# One nanobody at a mixed site: arginine, tryptophan and acids against a helix and a sheet

The target is a DUF4440 domain-containing protein from Nitrosomonas, and the binder is a nanobody, a single antibody domain. The site poses a mixed chemical problem. One helix offers the target's I6, E8, H9 and Q12; neighboring strands offer A74, H107 and W112; loops add the acid D77 and the polar N110. Greasy patches lie beside charges, so a binder must bury the first and answer the second.

Structures and binding effects alike were computed from models; nothing here has been tested at the bench.

Target sequence: MELQGIAEHIKQRELELLQTNWRANPALINDWLSADFEEIGNDGKISQRVDVVNWLLNKDNAIRWSLTDFRIKALTDGLIVAVYFAKKCNDPSSTSKGSIRTSIWQHQGNHWKMVFHQATKRLET

Starting nanobody sequence: QVKLQESGGGLVQPGGSLRLSCASSVPLSSLRFVGWYRQAPGKQRELVAGIWLSGIKDYADSVKGRFTISRDDAKNTVFLQMNSLTTEDTAVYYCNAFTLRGGEPDDYWGQGTQVTVSS

Co-folded model of the target and the binder:
């Protein structure tokens, strides 16, 4: 399904977050993640912003991601929930069929910043 | 059904200015968001600027300080003032708008207007 409008913009920001080499300029992460960002992983662990920043700085930047069925809900002006399926395209170490992701994005100053993210293992159907 | 008509594109020298207009067939107060997107050859379409009904404005980093989005409710028109243009701004510019109905947006697109920045 082709995405329209603001969903295309948010999807592009999701992909940039996952695929950019943040070690080249770590301060730019502040344009993508809010100060109070937190995340819940498939294992139920709550990760704070610092844990996610460490992940971003140490990830394999050659991994490409596929984000499909990308949908948004605009809860109010400047506040969006994104729901999508995410899968690594070229990670030979991955056996996963992917995960369903929920992200909350908020317009803060001049940027859309992620304030919350949760990954849930995809159910087999 | 919402119809959007862009105008104001054209050829301009680097450093020049253009003002794009997006005329809406419906009152702007019925649109949650109106935005300008652009697509250059070989590139993905990107959000350039947008204005939400509440007045919140979005700008791409590459245009901040040079482009200004505004709306005129009496004319049902949203404007994009583009100053200090560079060749990197060459693209087809599309107006987009959406409403909220039952929690799902309806997106509407104009046909686009060409902006060419060349010396």
């Amino acid at each position: 399904m082709e995405l329209q409008g603001i969903a295309e913009h948010i999807k592009q920001r999701e992909l940039e977050l996952l695929q950019t080499n943040w070690r080249a300029n770590p301060a730019l992460i502040n344009d993508w993640l809010s100060a109070d960002f937190e995340e819940i992983g498939n294992d139920g662990k709550i990760s704070q912003r610092v844990d996610v920043v460490n992940w971003l700085l140490n990830k394999d930047n050659a991994i490409r991601w596929s984000l499909t069925d990308f949908r948004i809900k605009a809860l109010t002006d400047g506040l969006i929930v994104a729901v999508y399926f995410a899968k690594k395209c070229n990670d030979p170490s991955s056996t996963s069929k992917g995960s369903i992701r929920t992200s909350i994005w908020q317009h803060q100053g001049n940027h859309w910043k992620m304030v919350f993210h949760q990954a849930t293992k995809r159910l087999e159907t | 059904q919402v119809k959007l008509q862009e105008s104001g594109g054209g050829l301009v020298q680097p450093g020049g200015s253009l003002r794009l207009s997006c005329a809406s067939s419906v009152p702007l107060s019925s649109l949650r968001f109106v935005g300008w997107y652009r697509q250059a050859p070989g590139k993905q379409r990107e959000l350039v600027a947008g204005i939400w009904l509440s007045g919140i404005k979005d700008y791409a980093d590459s245009v901040k300080g040079r482009f200004t989005i505004s709306r005129d409710d009496a004319k049902n028109t949203v404007f994009l003032q583009m100053n200090s243009l560079t060749t990197e701004d060459t693209a087809v510019y599309y107006c987009n708008a959406f409403t909220l109905r039952g929690g799902e947006p309806d997106d509407y697109w104009g046909q686009g207007t060409q902006v060419t920045v060349s010396s």

Residues are numbered sequentially along each chain as shown, not by an antibody scheme. In the starting model, the binder's R32 formed a salt bridge with the target's D77, and its R45 formed another with E8. The binder's W52 lay against A74, D77 and W112, while its D58 and D107 supplied hydrogen bonds at separate points. Each variant below is compared with the running best, which at first is this starting design.

## K57R in CDR2

The first edit replaced the binder's lysine 57 with arginine, and computed binding went up. Before and after, the residue's backbone hydrogen-bonded to the target's H107. The contacts therefore do not explain the gain. Both side chains are long and positively charged, so the edit kept the character of the position. K57R was carried forward.

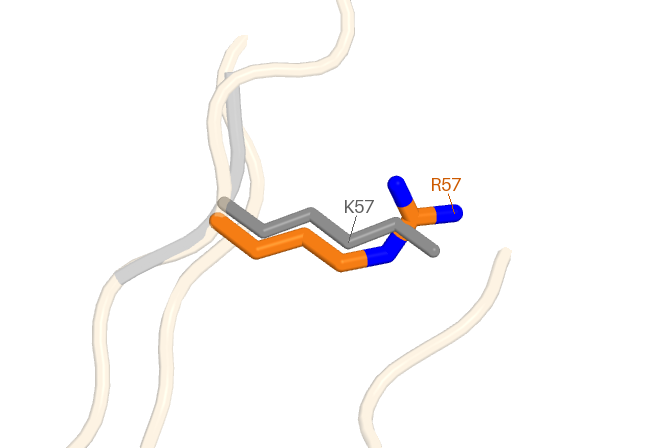
K57R, with the old side chain in gray and the new one in orange; target residues are blue in these close-ups, though none lies near enough to be drawn here. Only one of the repeated predictions is pictured each time, with dashes for its possible hydrogen bonds; some don't hold up in repeat predictions, and the text doesn't count them.

## N96H in CDR3

Changing the binder's asparagine 96 to histidine sent computed binding down a long way. N96 had made only slight contact with the target's G5, and the model gave no trustworthy placement for the variant. Histidine is bulkier than asparagine, so crowding is a possible reason, though no contact confirms it. N96 stayed.

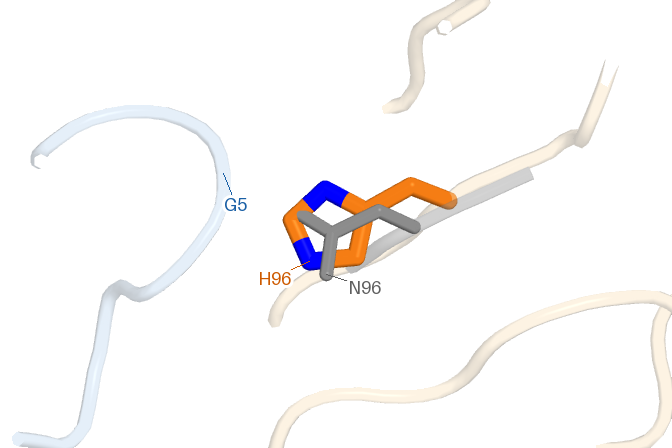
N96H in CDR3, with the target's G5.

## W52F in CDR2

With the binder's tryptophan 52 changed to phenylalanine, computed binding fell far below the running best. W52 had rested against the target's D77 and W112; the variant's pose could not be predicted with confidence. Phenylalanine is also aromatic but smaller, so it probably covers less of this surface. The tryptophan was kept.

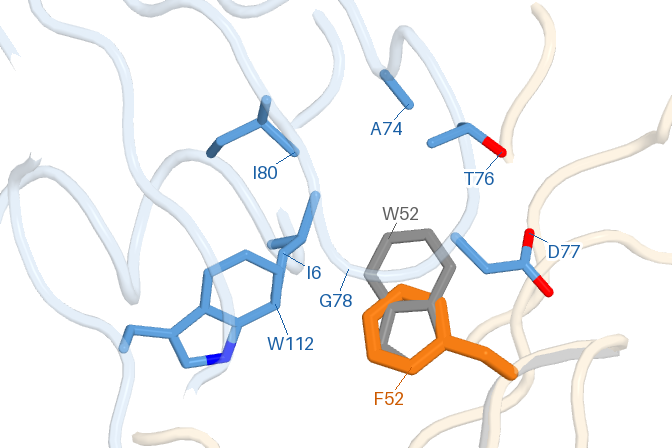
W52F laid onto the earlier design's pose, with target residues including I6, A74, D77 and W112.

## P105S in CDR3

Here proline 105 of the binder became serine, and computed binding rose. The proline had lightly brushed the target's I72; the serine instead lay close to E2 and L3, again with little contact. Elsewhere, the binder's F33 now packed against I6 and its W109 hydrogen-bonded to Q4, while K64 lost its packing against N110. Serine lacks proline's rigid ring, which may have let the loop settle differently. P105S joined K57R in the running best.

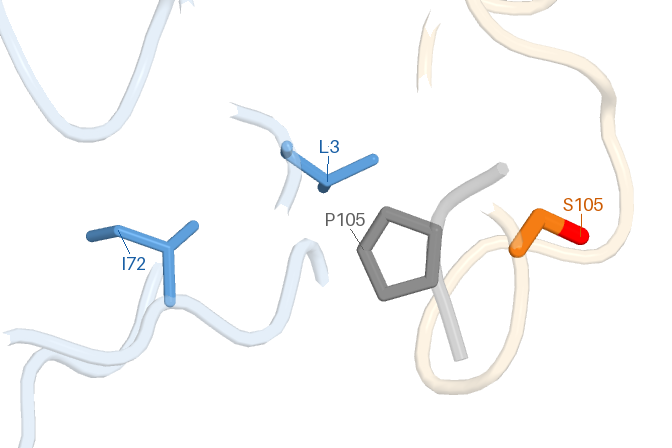
P105S in CDR3, with the target's L3 and I72.

## D107Y in CDR3

Tyrosine in place of the binder's aspartate 107 lowered computed binding by a large margin. The aspartate had lain against the target's L3 and Q4, with its side chain hydrogen-bonded to the backbone of Q4 and G5. No reliable pose emerged for tyrosine. The edit removed a negative charge and added bulk, and either could plausibly have cost the design. D107 remained.

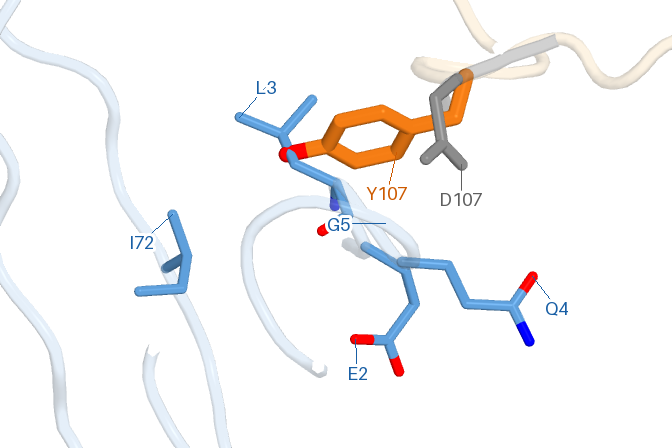
D107Y laid onto the earlier design's pose, with target residues including L3, Q4 and G5.

## I56Y in CDR2

Swapping the binder's isoleucine 56 for tyrosine brought a steep drop in computed binding. I56 had sat against the target's D77 and H107, and the variant's interface was not modeled with confidence. Tyrosine is larger and carries a polar hydroxyl, so it may not fit the space that isoleucine filled. The isoleucine was retained.

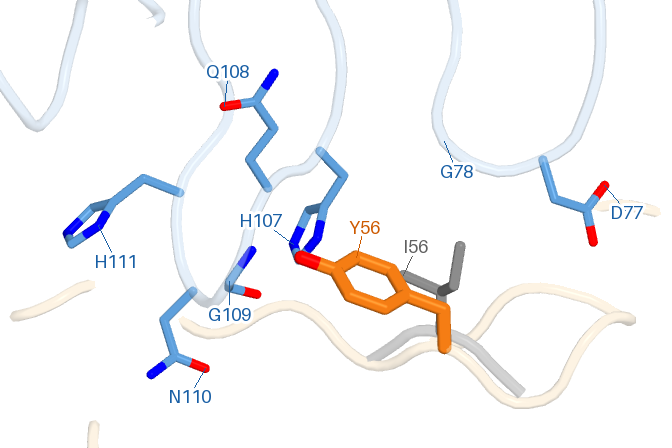
I56Y laid onto the earlier design's pose, with target residues including D77, H107 and N110.

## D58N in CDR2

The binder's aspartate 58 was next changed to asparagine, and computed binding went down sharply. D58 had hydrogen-bonded to the target's H107 and W112 and rested against W112. Its replacement had no dependable pose. Asparagine is nearly the same size but uncharged, which suggests that the negative charge mattered. D58 was kept.

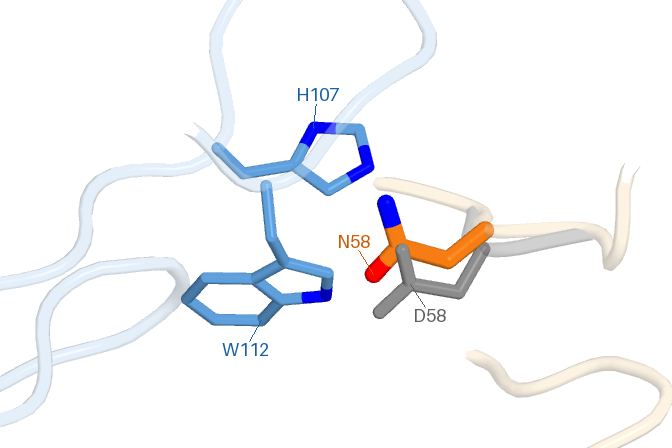
D58N laid onto the earlier design's pose, with the target's H107 and W112.

## R57T in CDR2

Position 57 was then revisited, with the arginine from the first edit replaced by threonine; computed binding fell heavily. In the running best, R57 made only faint contact with the target's H107, whereas T57 formed a backbone hydrogen bond to it. That listed gain did not rescue the variant. Threonine is short and neutral, so losing arginine's length or positive charge may be to blame. R57 stayed in place.

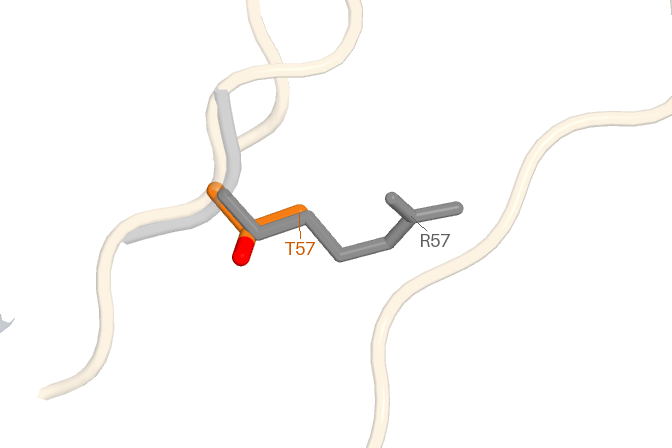
R57T in CDR2, with no target residue close enough to be drawn.

## W52Y in CDR2

A second aromatic substitute for the binder's W52, tyrosine, also left computed binding much lower. The tryptophan's contacts with the target's D77 and W112 were again the ones at stake, and again the model could not place the variant confidently. Like phenylalanine, tyrosine has a smaller ring system than tryptophan, and its hydroxyl evidently did not make up for that. W52 was retained.

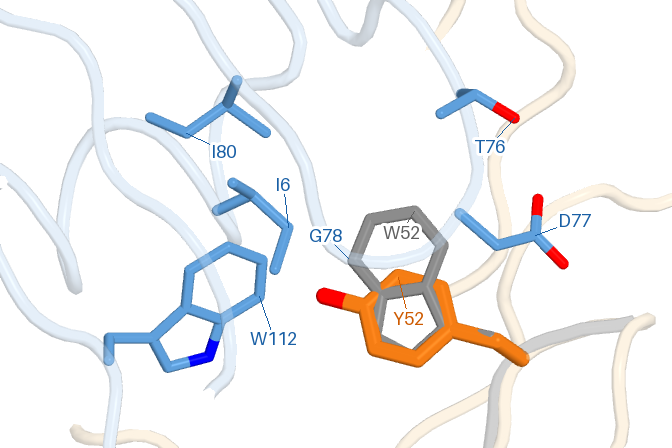
W52Y laid onto the earlier design's pose, with target residues including I6, D77 and W112.

## R32N in CDR1

Asparagine at position 32 of the binder, in place of arginine, cut computed binding severely. R32 had formed a salt bridge with the target's D77; N32 only grazed that residue. The binder's F98 gained packing against I6 and its L100 against A74, but I56 lost its packing against D77 and W109 its hydrogen bond to Q4. The likeliest reason is the loss of the positive charge facing an acid. The arginine was kept.

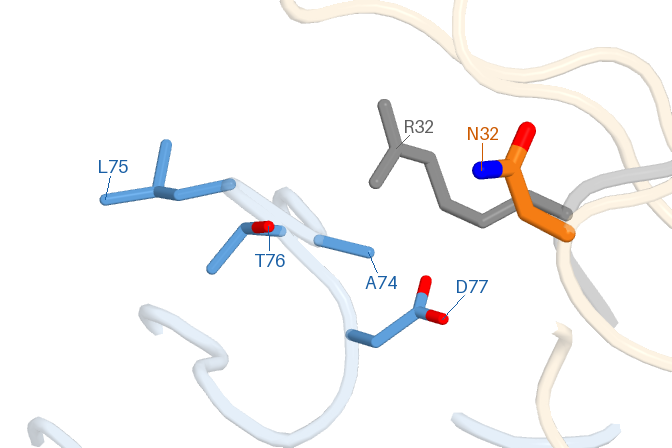
R32N in CDR1, with the target's A74, L75, T76 and D77.

## D107T in CDR3

Threonine was tried at position 107 of the binder, and computed binding dropped far below the running best. The aspartate's hydrogen bonds to the backbone of the target's Q4 and G5, and its packing against L3 and Q4, had no confident counterpart in the variant. Threonine can still hydrogen-bond but has no charge. Since tyrosine failed here too, the shared loss of the acid is a reasonable suspect. D107 stayed.

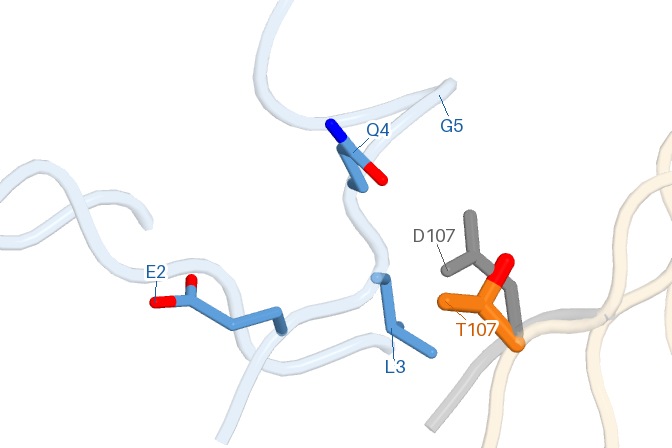
D107T laid onto the earlier design's pose, with the target's E2, L3, Q4 and G5.

## F33Y in CDR1

This edit turned the binder's phenylalanine 33 into tyrosine, and computed binding went up. Both rings packed against the target's I6. Tyrosine keeps the aromatic ring and adds a hydroxyl, for which no new contact was listed. The one gain was elsewhere, a backbone-to-backbone hydrogen bond between the binder's S105 and the target's L3, which may account for part of the improvement. F33Y was carried forward with K57R and P105S.

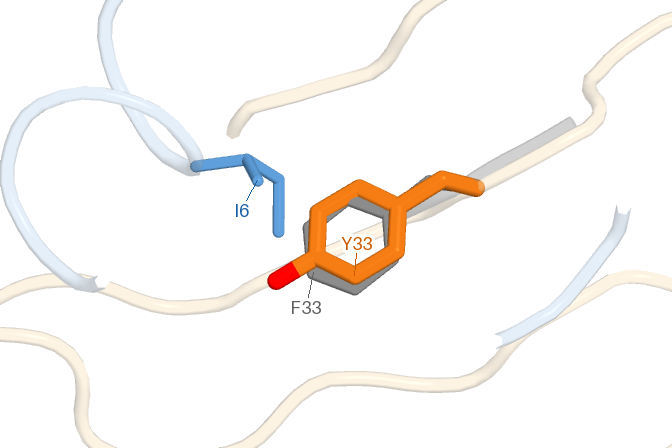
F33Y in CDR1, with the target's I6.

## D58S in CDR2

Serine replaced the binder's aspartate 58, and computed binding declined clearly, though less than it had with asparagine. D58 had hydrogen-bonded to the target's H107 and W112 and packed against both; S58 kept only the packing against H107. New packing by the binder's W52 and F98 against I6, and by K64 against N110, did not compensate. Serine, like asparagine, lacks the negative charge. Why it was the milder loss is not clear from the contacts. D58 remained.

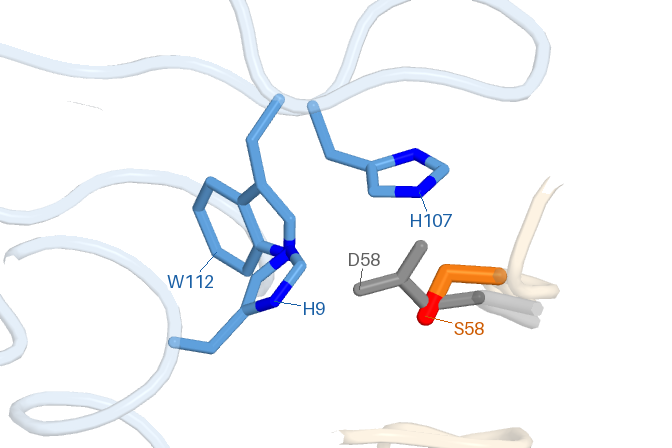
D58S in CDR2, with the target's H9, H107 and W112.

## R32Y in CDR1

When the binder's R32 became tyrosine, computed binding went down a long way. The salt bridge to the target's D77 was what the running best had to lose, and the variant had no confidently predicted pose. Tyrosine is large but neutral, so size alone seems not to replace arginine's charge. The arginine was kept.

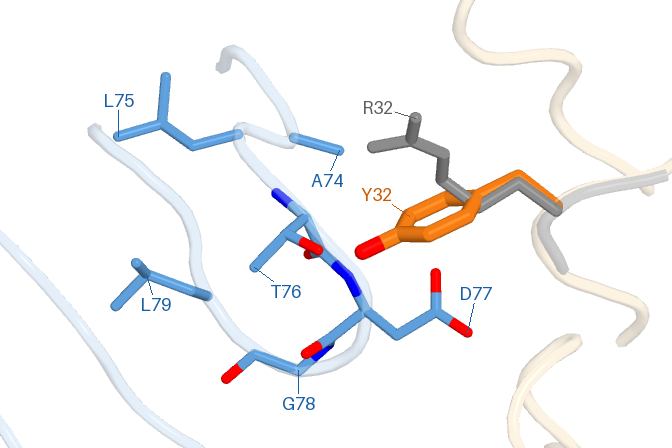
R32Y laid onto the earlier design's pose, with target residues including A74, T76 and D77.

## L53K in CDR2

Lysine in place of the binder's leucine 53 left computed binding about level. The residue's backbone hydrogen-bonded to the target's D77 in both versions, which fits a position where the side chain matters little. Lysine's positive charge brought no listed salt bridge with that acid. With no gain to carry forward, L53 stayed.

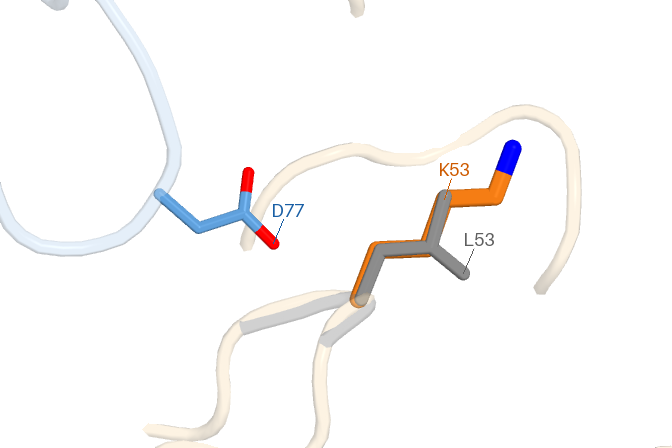
L53K in CDR2, with the target's D77.

## The final design

The overall best is the starting nanobody with K57R, P105S and F33Y, and its computed binding is far above the start. In its model, the binder's R32 still pairs with the target's D77, R45 with E8, and S105 meets L3 through the backbone.

Final nanobody sequence: QVKLQESGGGLVQPGGSLRLSCASSVPLSSLRYVGWYRQAPGKQRELVAGIWLSGIRDYADSVKGRFTISRDDAKNTVFLQMNSLTTEDTAVYYCNAFTLRGGESDDYWGQGTQVTVSS

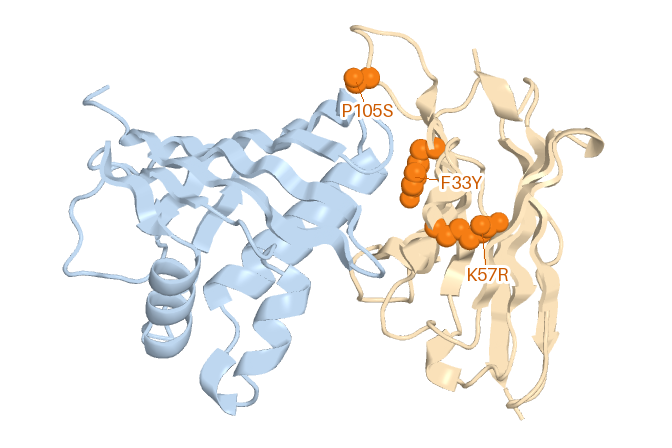
The whole final complex, with the target in pale blue, the binder in pale orange and the side chains that differ from the start as orange spheres.

## What this target wants from a binder

The predictions favor a positive charge at binder position 32, facing the target's D77; neither a small polar residue nor a large aromatic one replaced it. They favor acids at positions 58 and 107, where every neutral substitute lowered computed binding. Position 52 appears to need the full size of tryptophan, because both smaller aromatics fell far short.

At position 57, a long, positively charged side chain is favored, arginine over lysine, although the contacts do not show why. Position 33 favors an aromatic ring against the target's I6, with tyrosine ahead of phenylalanine. Serine is preferred to proline at 105, perhaps through its effect on the loop. Isoleucine at 56 and asparagine at 96 are best left alone on present evidence, but each rests on a single variant. Position 53 looks tolerant.

The binder's Y37, R45, L47, S54, K64 and W109 also contact the target in the final model, but none was varied, so their importance is unproven. Above all, the predictions advise against neutralizing the charges at 32, 58 and 107, or trimming the tryptophan at 52.